Student: What is the target, and where does the binder sit on it?

Tutor: It is uS2, a protein of the small ribosomal subunit, from Rhizobium johnstonii. The site lies near its N-terminus, where helices, strands and loops form a hydrophobic patch edged with charged side chains. All structures and binding effects here are computed predictions, not measurements.

Student: The target sequence is: MALPDFSMRQLLEAGVHFGHQTHRWNPKMKPYIFGDRNNIHIIDLAQTVPMLSRALQVVSDTVARGGRVLFVGTKRQASEIIADSAKRSAQYYVNSRWLGGMMTNWKTISNSIQRLRKLDEILNGEAQGFTKKERLNLEREREKLDKALGGIRDMGGTPDLMFIIDTNKEKIAIDEAKRLGIPVVAIIDSNCDPDLIDYPIPGNDDASRAIALYCELISRAAIDGIARQQGSSGRDLGASSEVPVEPALEEAAEG

The starting design, an 89-residue minibinder, is: SLEELAETFFTMPDYYSFYLEKSSDEEMLPIFVKEGKEVLKELEEEAEKEGDDSYEELEEDMEELIEKIKKADAEESVKLLEEFLEKHQ

Co-folded model of the target and the binder:
């Protein structure tokens, strides 16, 4: 299993090099902007290539050591593919809206997740003793909780890495990650603040084809990490050696 | 698709022309040659499979462009890329 390959052709075909209109730029992005054309900043893909490669390695390494990756993207173009990509790689997601305190107040969020699990038990079982009105209210509550928390329901704690599409839209998530010391991989478009991101990837954060490409590559890197983790432990399939208690030979010889 | 492959023949020359003009970084030229050959091969194969010869002039011009760029410096390459774009857009 290897990290996914990608090419300049793929980046160009997806429109990764197209930033925002020049007047909307963040001046801190100057090192990653190559120039402008038709009043649109052009992102320097010569920098994007090695930075994306590094991000893919970090994702794979995190998952290979048993870490959890949280995919975050709530904008229209990203919402569905964020969820799909996280699911394919057995990772976690937030794609509806980032609620303040989702990570920094994990205790409260854990209680809401427990409520969601309880509602699932009630509604999937024979709901004896509930009126039609009571059941409809429970279904409505479950739907609301699932939309917000379904992607982190099984996460079991805060993530070890976040992957974020659109740093401006997801600023609260980034602020929480920084407070908790969680590293952030993020796409930085020409209007983004790169200073907050541990593993930035310069590129378009609006085009559906670009978002799909990033999510596919990140998902495949996470899958590579899973394979690396399983490959190491799977090599000896059920075989473990109990280390016998060594006689005192080493102690005497060293004397 | 044929249309997407043909669009790549505009997207790649457009970006590389811009890049070379601004940076004069000739180290990127082998990437254009390699990936351009891959796109050309894919377009030729798909056109033959579908029996569509409407891209023959584009295919011939891209093949010529790639061969000339192999031997060109940054300034020559910009001119070649711009001439290609002007003819086909």
């Amino acid at each position: 299993m290897a990290l996914p390959d990608f090419s300049m052709r793929q980046l160009l075909e997806a429109g990764v090099h197209f930033g925002h209109q020049t007047h909307r730029w963040n001046p801190k992005m100057k090192p990653y902007i190559f120039g402008d054309r038709n009043n649109i900043h052009i992102i320097d893909l010569a920098q994007t290539v090695p930075m994306l490669s590094r991000a893919l390695q970090v994702v794979s390494d995190t998952v290979a050591r048993g870490g959890r990756v949280l995919f975050v993207g709530t904008k229209r173009q990203a919402s569905e593919i964020i969820a799909d990509s996280a699911k394919r790689s057995a990772q976690y997601y937030v794609n509806s809206r980032w609620l303040g305190g989702m990570m920094t107040n994990w205790k409260t969020i854990s209680n809401s997740i427990q409520r969601l699990r309880k509602l699932d038990e009630i509604l999937n079982g024979e709901a004896q003793g509930f009126t039609k009105k009571e059941r409809l209210n429970l279904e409505r509550e479950r739907e609301k909780l699932d939309k917000a928390l379904g992607g982190i329901r099984d996460m079991g704690g805060t993530p070890d890495l976040m992957f974020i599409i659109d740093t401006n839209k997801e600023k609260i998530a980034i602020d929480e990650a920084k407070r908790l010391g969680i590293p952030v991989v993020a796409i930085i478009d020409s209007n983004c603040d790169p200073d907050l991101i541990d593993y930035p990837i310069p590129g378009n954060d609006d085009a559906s084809r670009a978002i799909a490409l990033y999510c596919e590559l990140i998902s495949r890197a996470a899958i590579d990490g899973i394979a690396r983790q399983q490959g190491s432990s799977g090599r000896d399939l059920g075989a473990s050696s109990e280390v016998p208690v060594e006689p005192a030979l080493e102690e005497a010889a060293e004397g | 698709s044929l249309e997407e492959l043909a669009e790549t023949f505009f997207t790649m020359p457009d970006y590389y022309s811009f890049y070379l003009e601004k940076s004069s970084d000739e180290e990127m030229l082998p990437i254009f040659v390699k990936e351009g050959k891959e796109v050309l091969k894919e377009l030729e194969e798909e056109a033959e499979k579908e029996g569509d010869d409407s891209y023959e002039e584009l295919e011939e011009d891209m093949e010529e462009l790639i061969e000339k760029i192999k031997k060109a410096d940054a300034e020559e390459s910009v001119k070649l890329l711009e001439e290609f774009l002007e003819k086909h857009q």

What does the binder substitution M28F do?

Tutor: The modelled interface deteriorates sharply. In the parent sequence, meaning the best design so far, M28 on helix 2 rests against target M8. The mutant has no reliable pose, perhaps because a rigid ring fits less easily than flexible methionine.

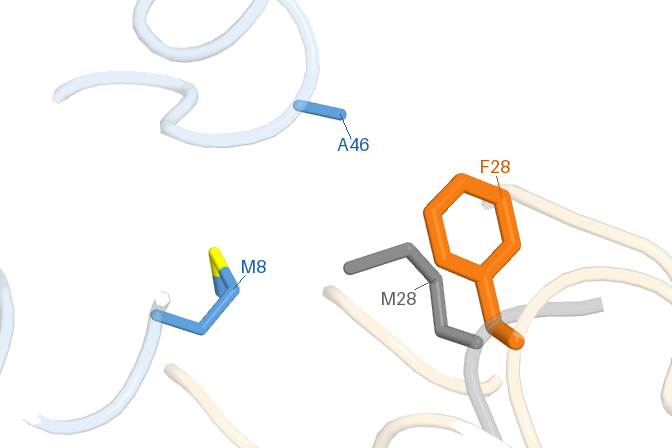
M28F overlaid on the parent's pose near target M8 and A46, with the old side chain gray, the new one orange and target residues blue. Dashes in these pictures mark polar contacts in a single prediction; the discussion ignores those that don't recur across predictions.

Student: What about T8S, on helix 1?

Tutor: The modelled interface deteriorates. Threonine both hydrogen-bonds to target E13 and packs against it. Serine keeps the bond but loses the packing, which suggests that threonine's methyl group is useful. Binder Y19 also loses touch with target A46.

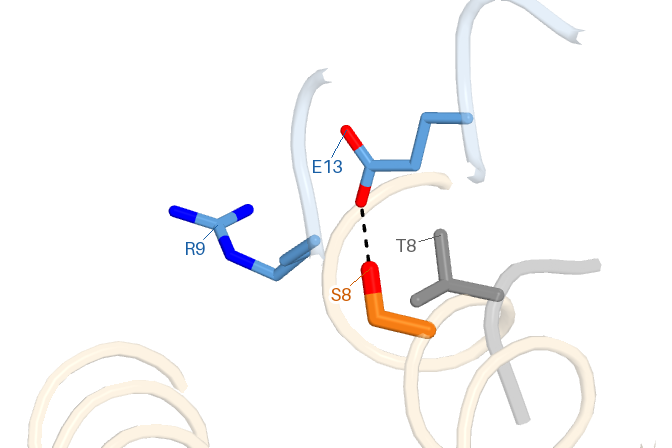
T8S with target R9 and E13.

Student: And Y16S?

Tutor: That brings a large deterioration in the modelled interface. Binder Y16 lies against target M8, and with serine no dependable pose emerges. A small polar side chain probably leaves that hydrophobic methionine poorly covered.

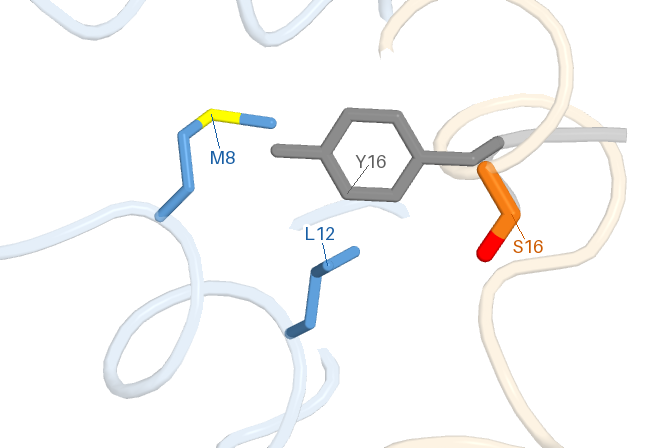
Y16S overlaid on the parent's pose, with target M8 and L12.

Student: How does P13V fare?

Tutor: The modelled interface improves, and this mutant becomes the parent sequence. Neither residue steadily touches the target, though neighboring binder M12 shifts from target R9 to target L12. Proline lacks a backbone amide hydrogen, so replacing it may let helix 1 settle differently, but that is an inference.

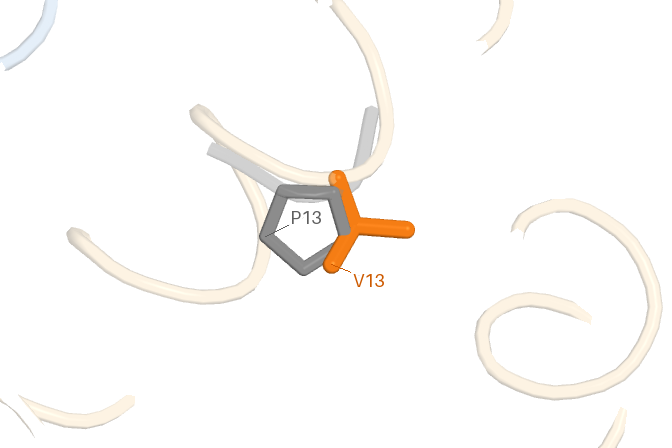
P13V, with no target residue close enough to draw.

Student: What happens with F18I?

Tutor: The modelled interface deteriorates badly. The binder's phenylalanine spreads across the target's strand residues F34, G35, D36, R37 and I42. Isoleucine reaches only F34 and R37, and binder Y15 loses target M8. This surface seems to need a broad, flat ring more than hydrophobicity alone.

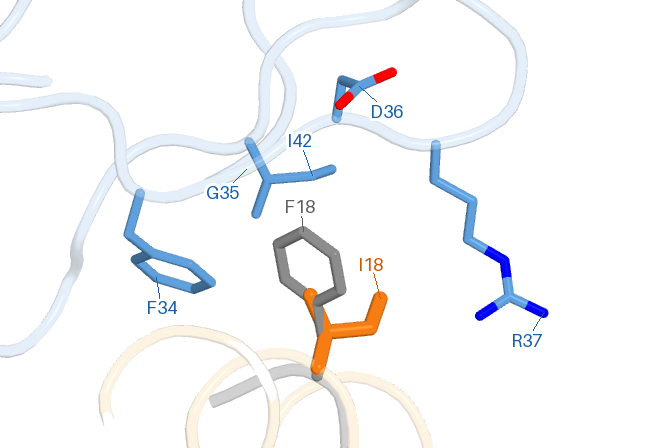
F18I with target F34, G35, D36, R37 and I42.

Student: What does T8K do?

Tutor: It causes a steep deterioration of the modelled interface. Threonine's hydrogen bond and packing with target E13 give way to an uncertain pose. Lysine could in principle pair with E13, but target R9 is nearby and may repel it. Together with serine, this points to a preference for threonine's compact, branched shape.

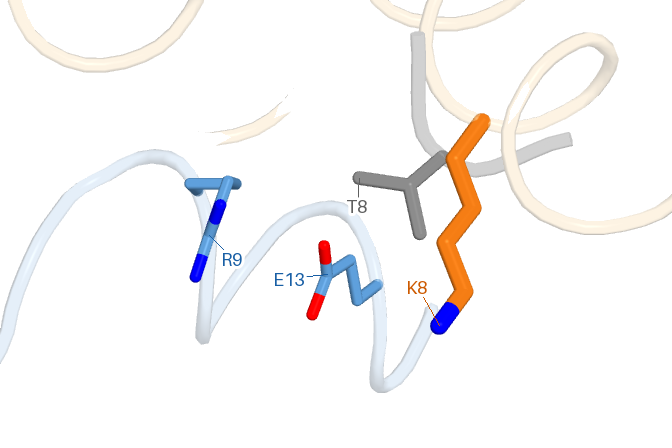
T8K with target R9 and E13.

Student: And Y15N?

Tutor: The modelled interface deteriorates greatly. Binder Y15 nestles among target M8, L12, H17, F34, I42 and L45, and hydrogen-bonds to the backbone of L45. With asparagine, the binder cannot be placed with confidence. Although it can form hydrogen bonds, asparagine is probably too short and polar to fill this pocket.

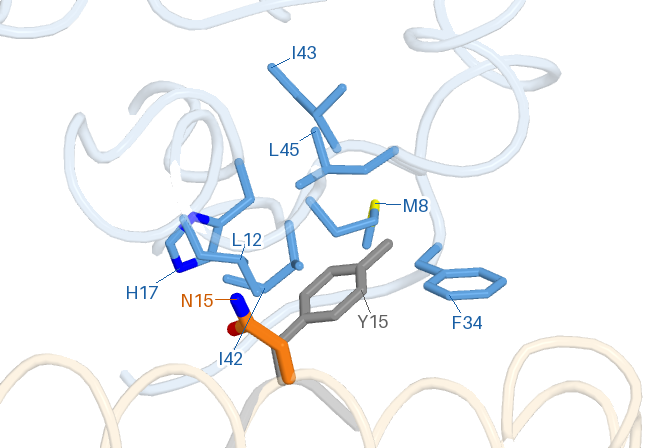
Y15N overlaid on the parent's pose, with target M8, L12, H17, F34, I42, I43 and L45.

Student: What comes of E42R, on helix 2?

Tutor: The modelled interface deteriorates. The binder's glutamate forms a salt bridge with target R9, whereas arginine puts a positive charge beside it. Trading attraction for repulsion is the likely cost, even though binder M12 regains contact with R9.

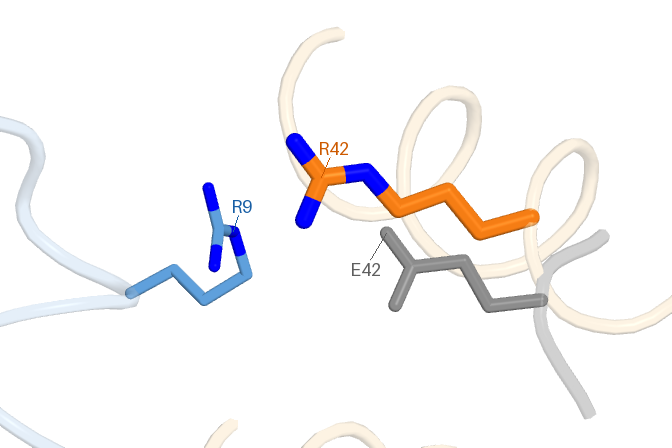
E42R with target R9.

Student: How about T11L?

Tutor: Here the modelled interface improves, so T11L joins P13V in the parent sequence. Threonine packs against target L12, while leucine only grazes target L12 and E13, so direct contact does not explain the gain. Binder Y15 does acquire a hydrogen bond to the backbone of target I43. Leucine favors helices and may help seat that tyrosine.

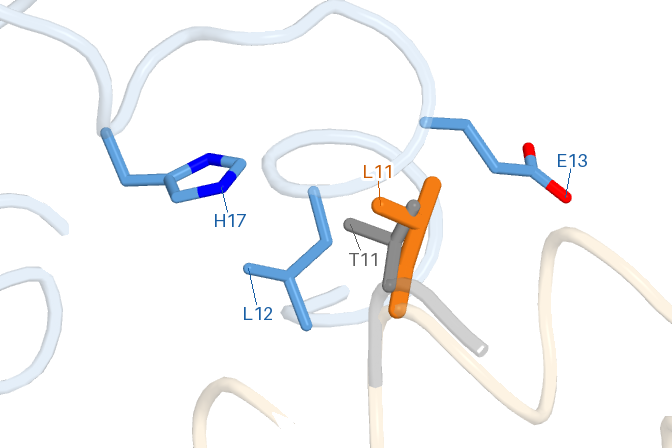
T11L with target L12, E13 and H17.

Student: What does M12L do?

Tutor: With that substitution, the modelled interface deteriorates. The binder's methionine lies against target L12, but the new leucine meets target R9 instead. The shorter, branched side chain may be less able to reach the hydrophobic partner.

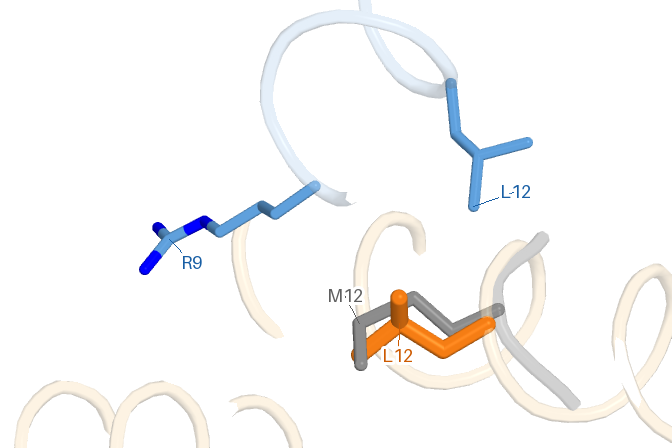
Binder M12L with target R9 and L12.

Student: And K34R, on helix 2 of the binder?

Tutor: The modelled interface deteriorates. Both side chains are positive and neither makes lasting contact with the target, so the contacts leave this result unexplained.

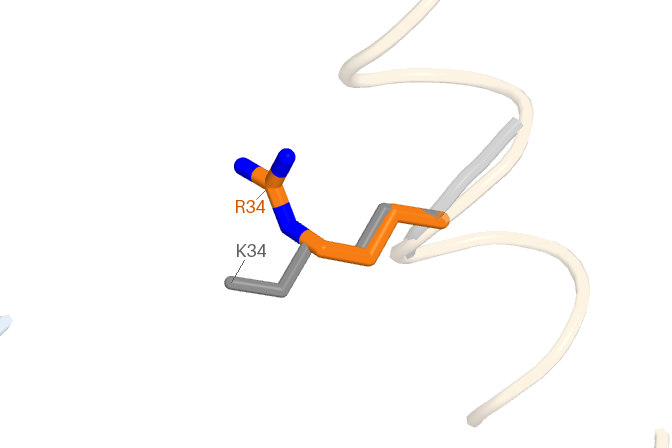
K34R, with no target residue near enough to show.

Student: What about the same exchange on helix 1, K22R?

Tutor: This too makes the modelled interface deteriorate. Lysine and arginine both lean on target F34. In the mutant, binder S23 gains contact with that ring while binder Y15 loses it. The rearrangement may come at the tyrosine's expense.

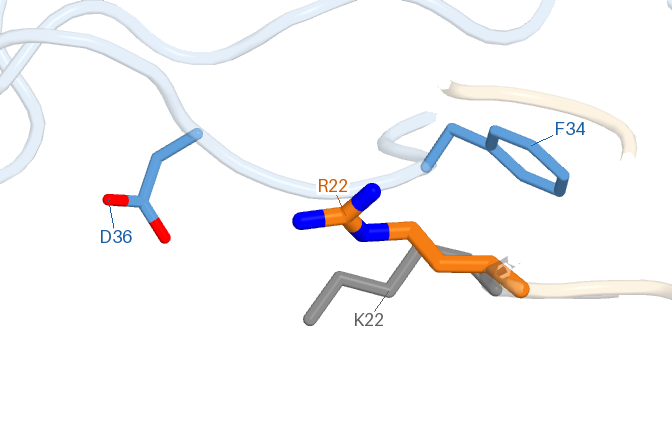
K22R with target F34 and D36.

Student: What does M28F do now that the parent sequence carries P13V and T11L?

Tutor: The modelled interface deteriorates, though by less than before. This time there is a pose, and phenylalanine touches target M8 and A46 just as methionine does. However, binder Y15 and Y16 both lose target M8. A ring that crowds the packing around M8 would account for both results.

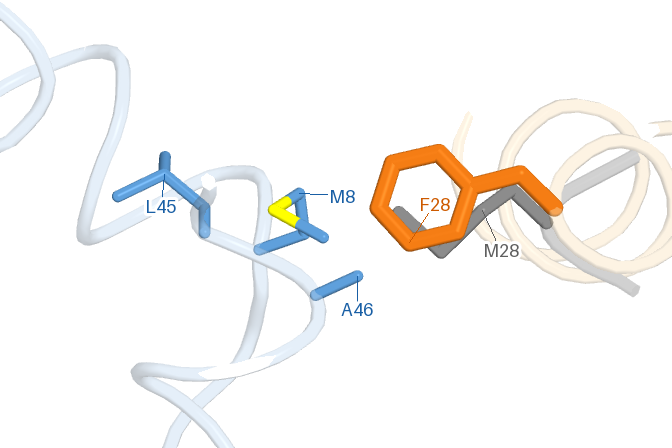
M28F with target M8, L45 and A46.

Student: How does E35D fare?

Tutor: The deterioration in the modelled interface is large. Binder E35, on helix 2, hydrogen-bonds to the backbone of target M8 and R9 and packs against M8. Aspartate bonds only to the R9 backbone and shifts its packing to R9. The charge is unchanged, so glutamate's extra reach appears to matter.

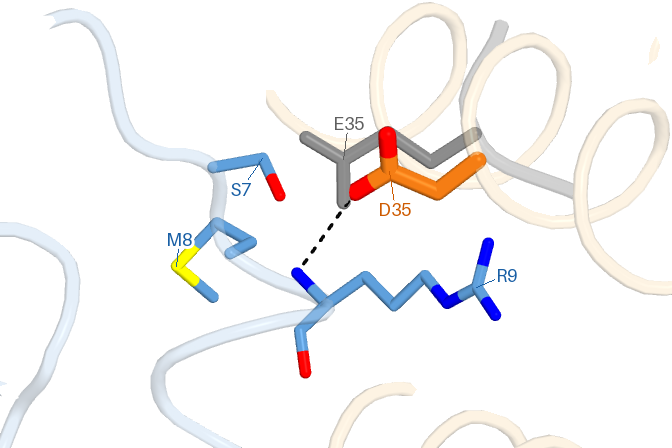
E35D with target S7, M8 and R9.

Student: And E35M?

Tutor: Again the modelled interface deteriorates severely. Methionine packs against target M8, R9 and L12, but glutamate's backbone hydrogen bonds are gone. Binder Y15 and Y16 also lose target M8, and Y15 loses its bond to target I43. Backbone amides at the start of a helix welcome a carboxylate, so this position probably needs both length and hydrogen-bond acceptors.

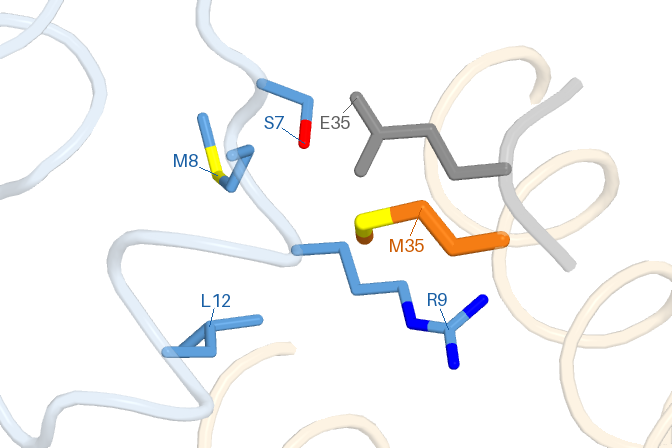
E35M with target S7, M8, R9 and L12.

Student: What does M12F do?

Tutor: It makes the modelled interface deteriorate. Phenylalanine keeps methionine's contact with target L12 and adds M8 and R9, but binder Y15 loses target M8. Wider contact does not help here. As with leucine, the likely drawback is a shape less adaptable than methionine's.

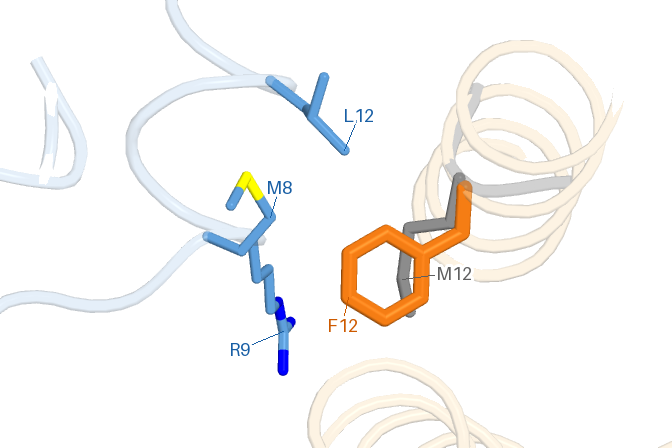
M12F with target M8, R9 and L12.

Student: Which design comes out best overall?

Tutor: The one carrying P13V and T11L. Its modelled interface is greatly improved over the start and is predicted with confidence. Its sequence is: SLEELAETFFLMVDYYSFYLEKSSDEEMLPIFVKEGKEVLKELEEEAEKEGDDSYEELEEDMEELIEKIKKADAEESVKLLEEFLEKHQ

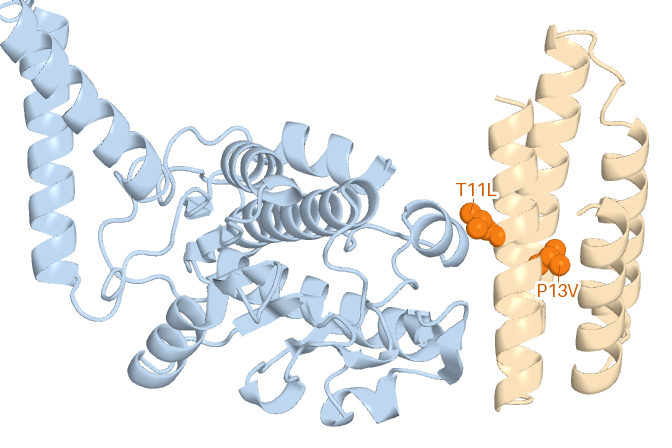
The whole final complex, with the target pale blue, the binder pale orange and the side chains that differ from the start as orange spheres.

Student: So what does this target want from a binder?

Tutor: The predictions favor aromatic anchors on helix 1. Binder Y15 fills the hydrophobic pocket and bonds to the backbone of target I43 and L45, F18 covers the strand surface, and Y16 lies on target M8. Flexible methionines suit binder positions 12 and 28, against target L12 and M8 respectively.

Among polar residues, they favor glutamate at binder position 35 for the backbone of target M8 and R9, glutamate at 42 for the charge of R9, and threonine at 8 for target E13. Binder D14 also pairs with target R37, though no mutant tests it. Valine at binder position 13 and leucine at 11 appear to help indirectly.

The models disfavor shrinking the aromatic anchors, replacing those methionines with rings, shortening binder E35 or removing its carboxylate, and placing positive charge near target R9. Even mild exchanges, such as leucine at binder position 12 or arginine at 22 or 34, carry a predicted cost.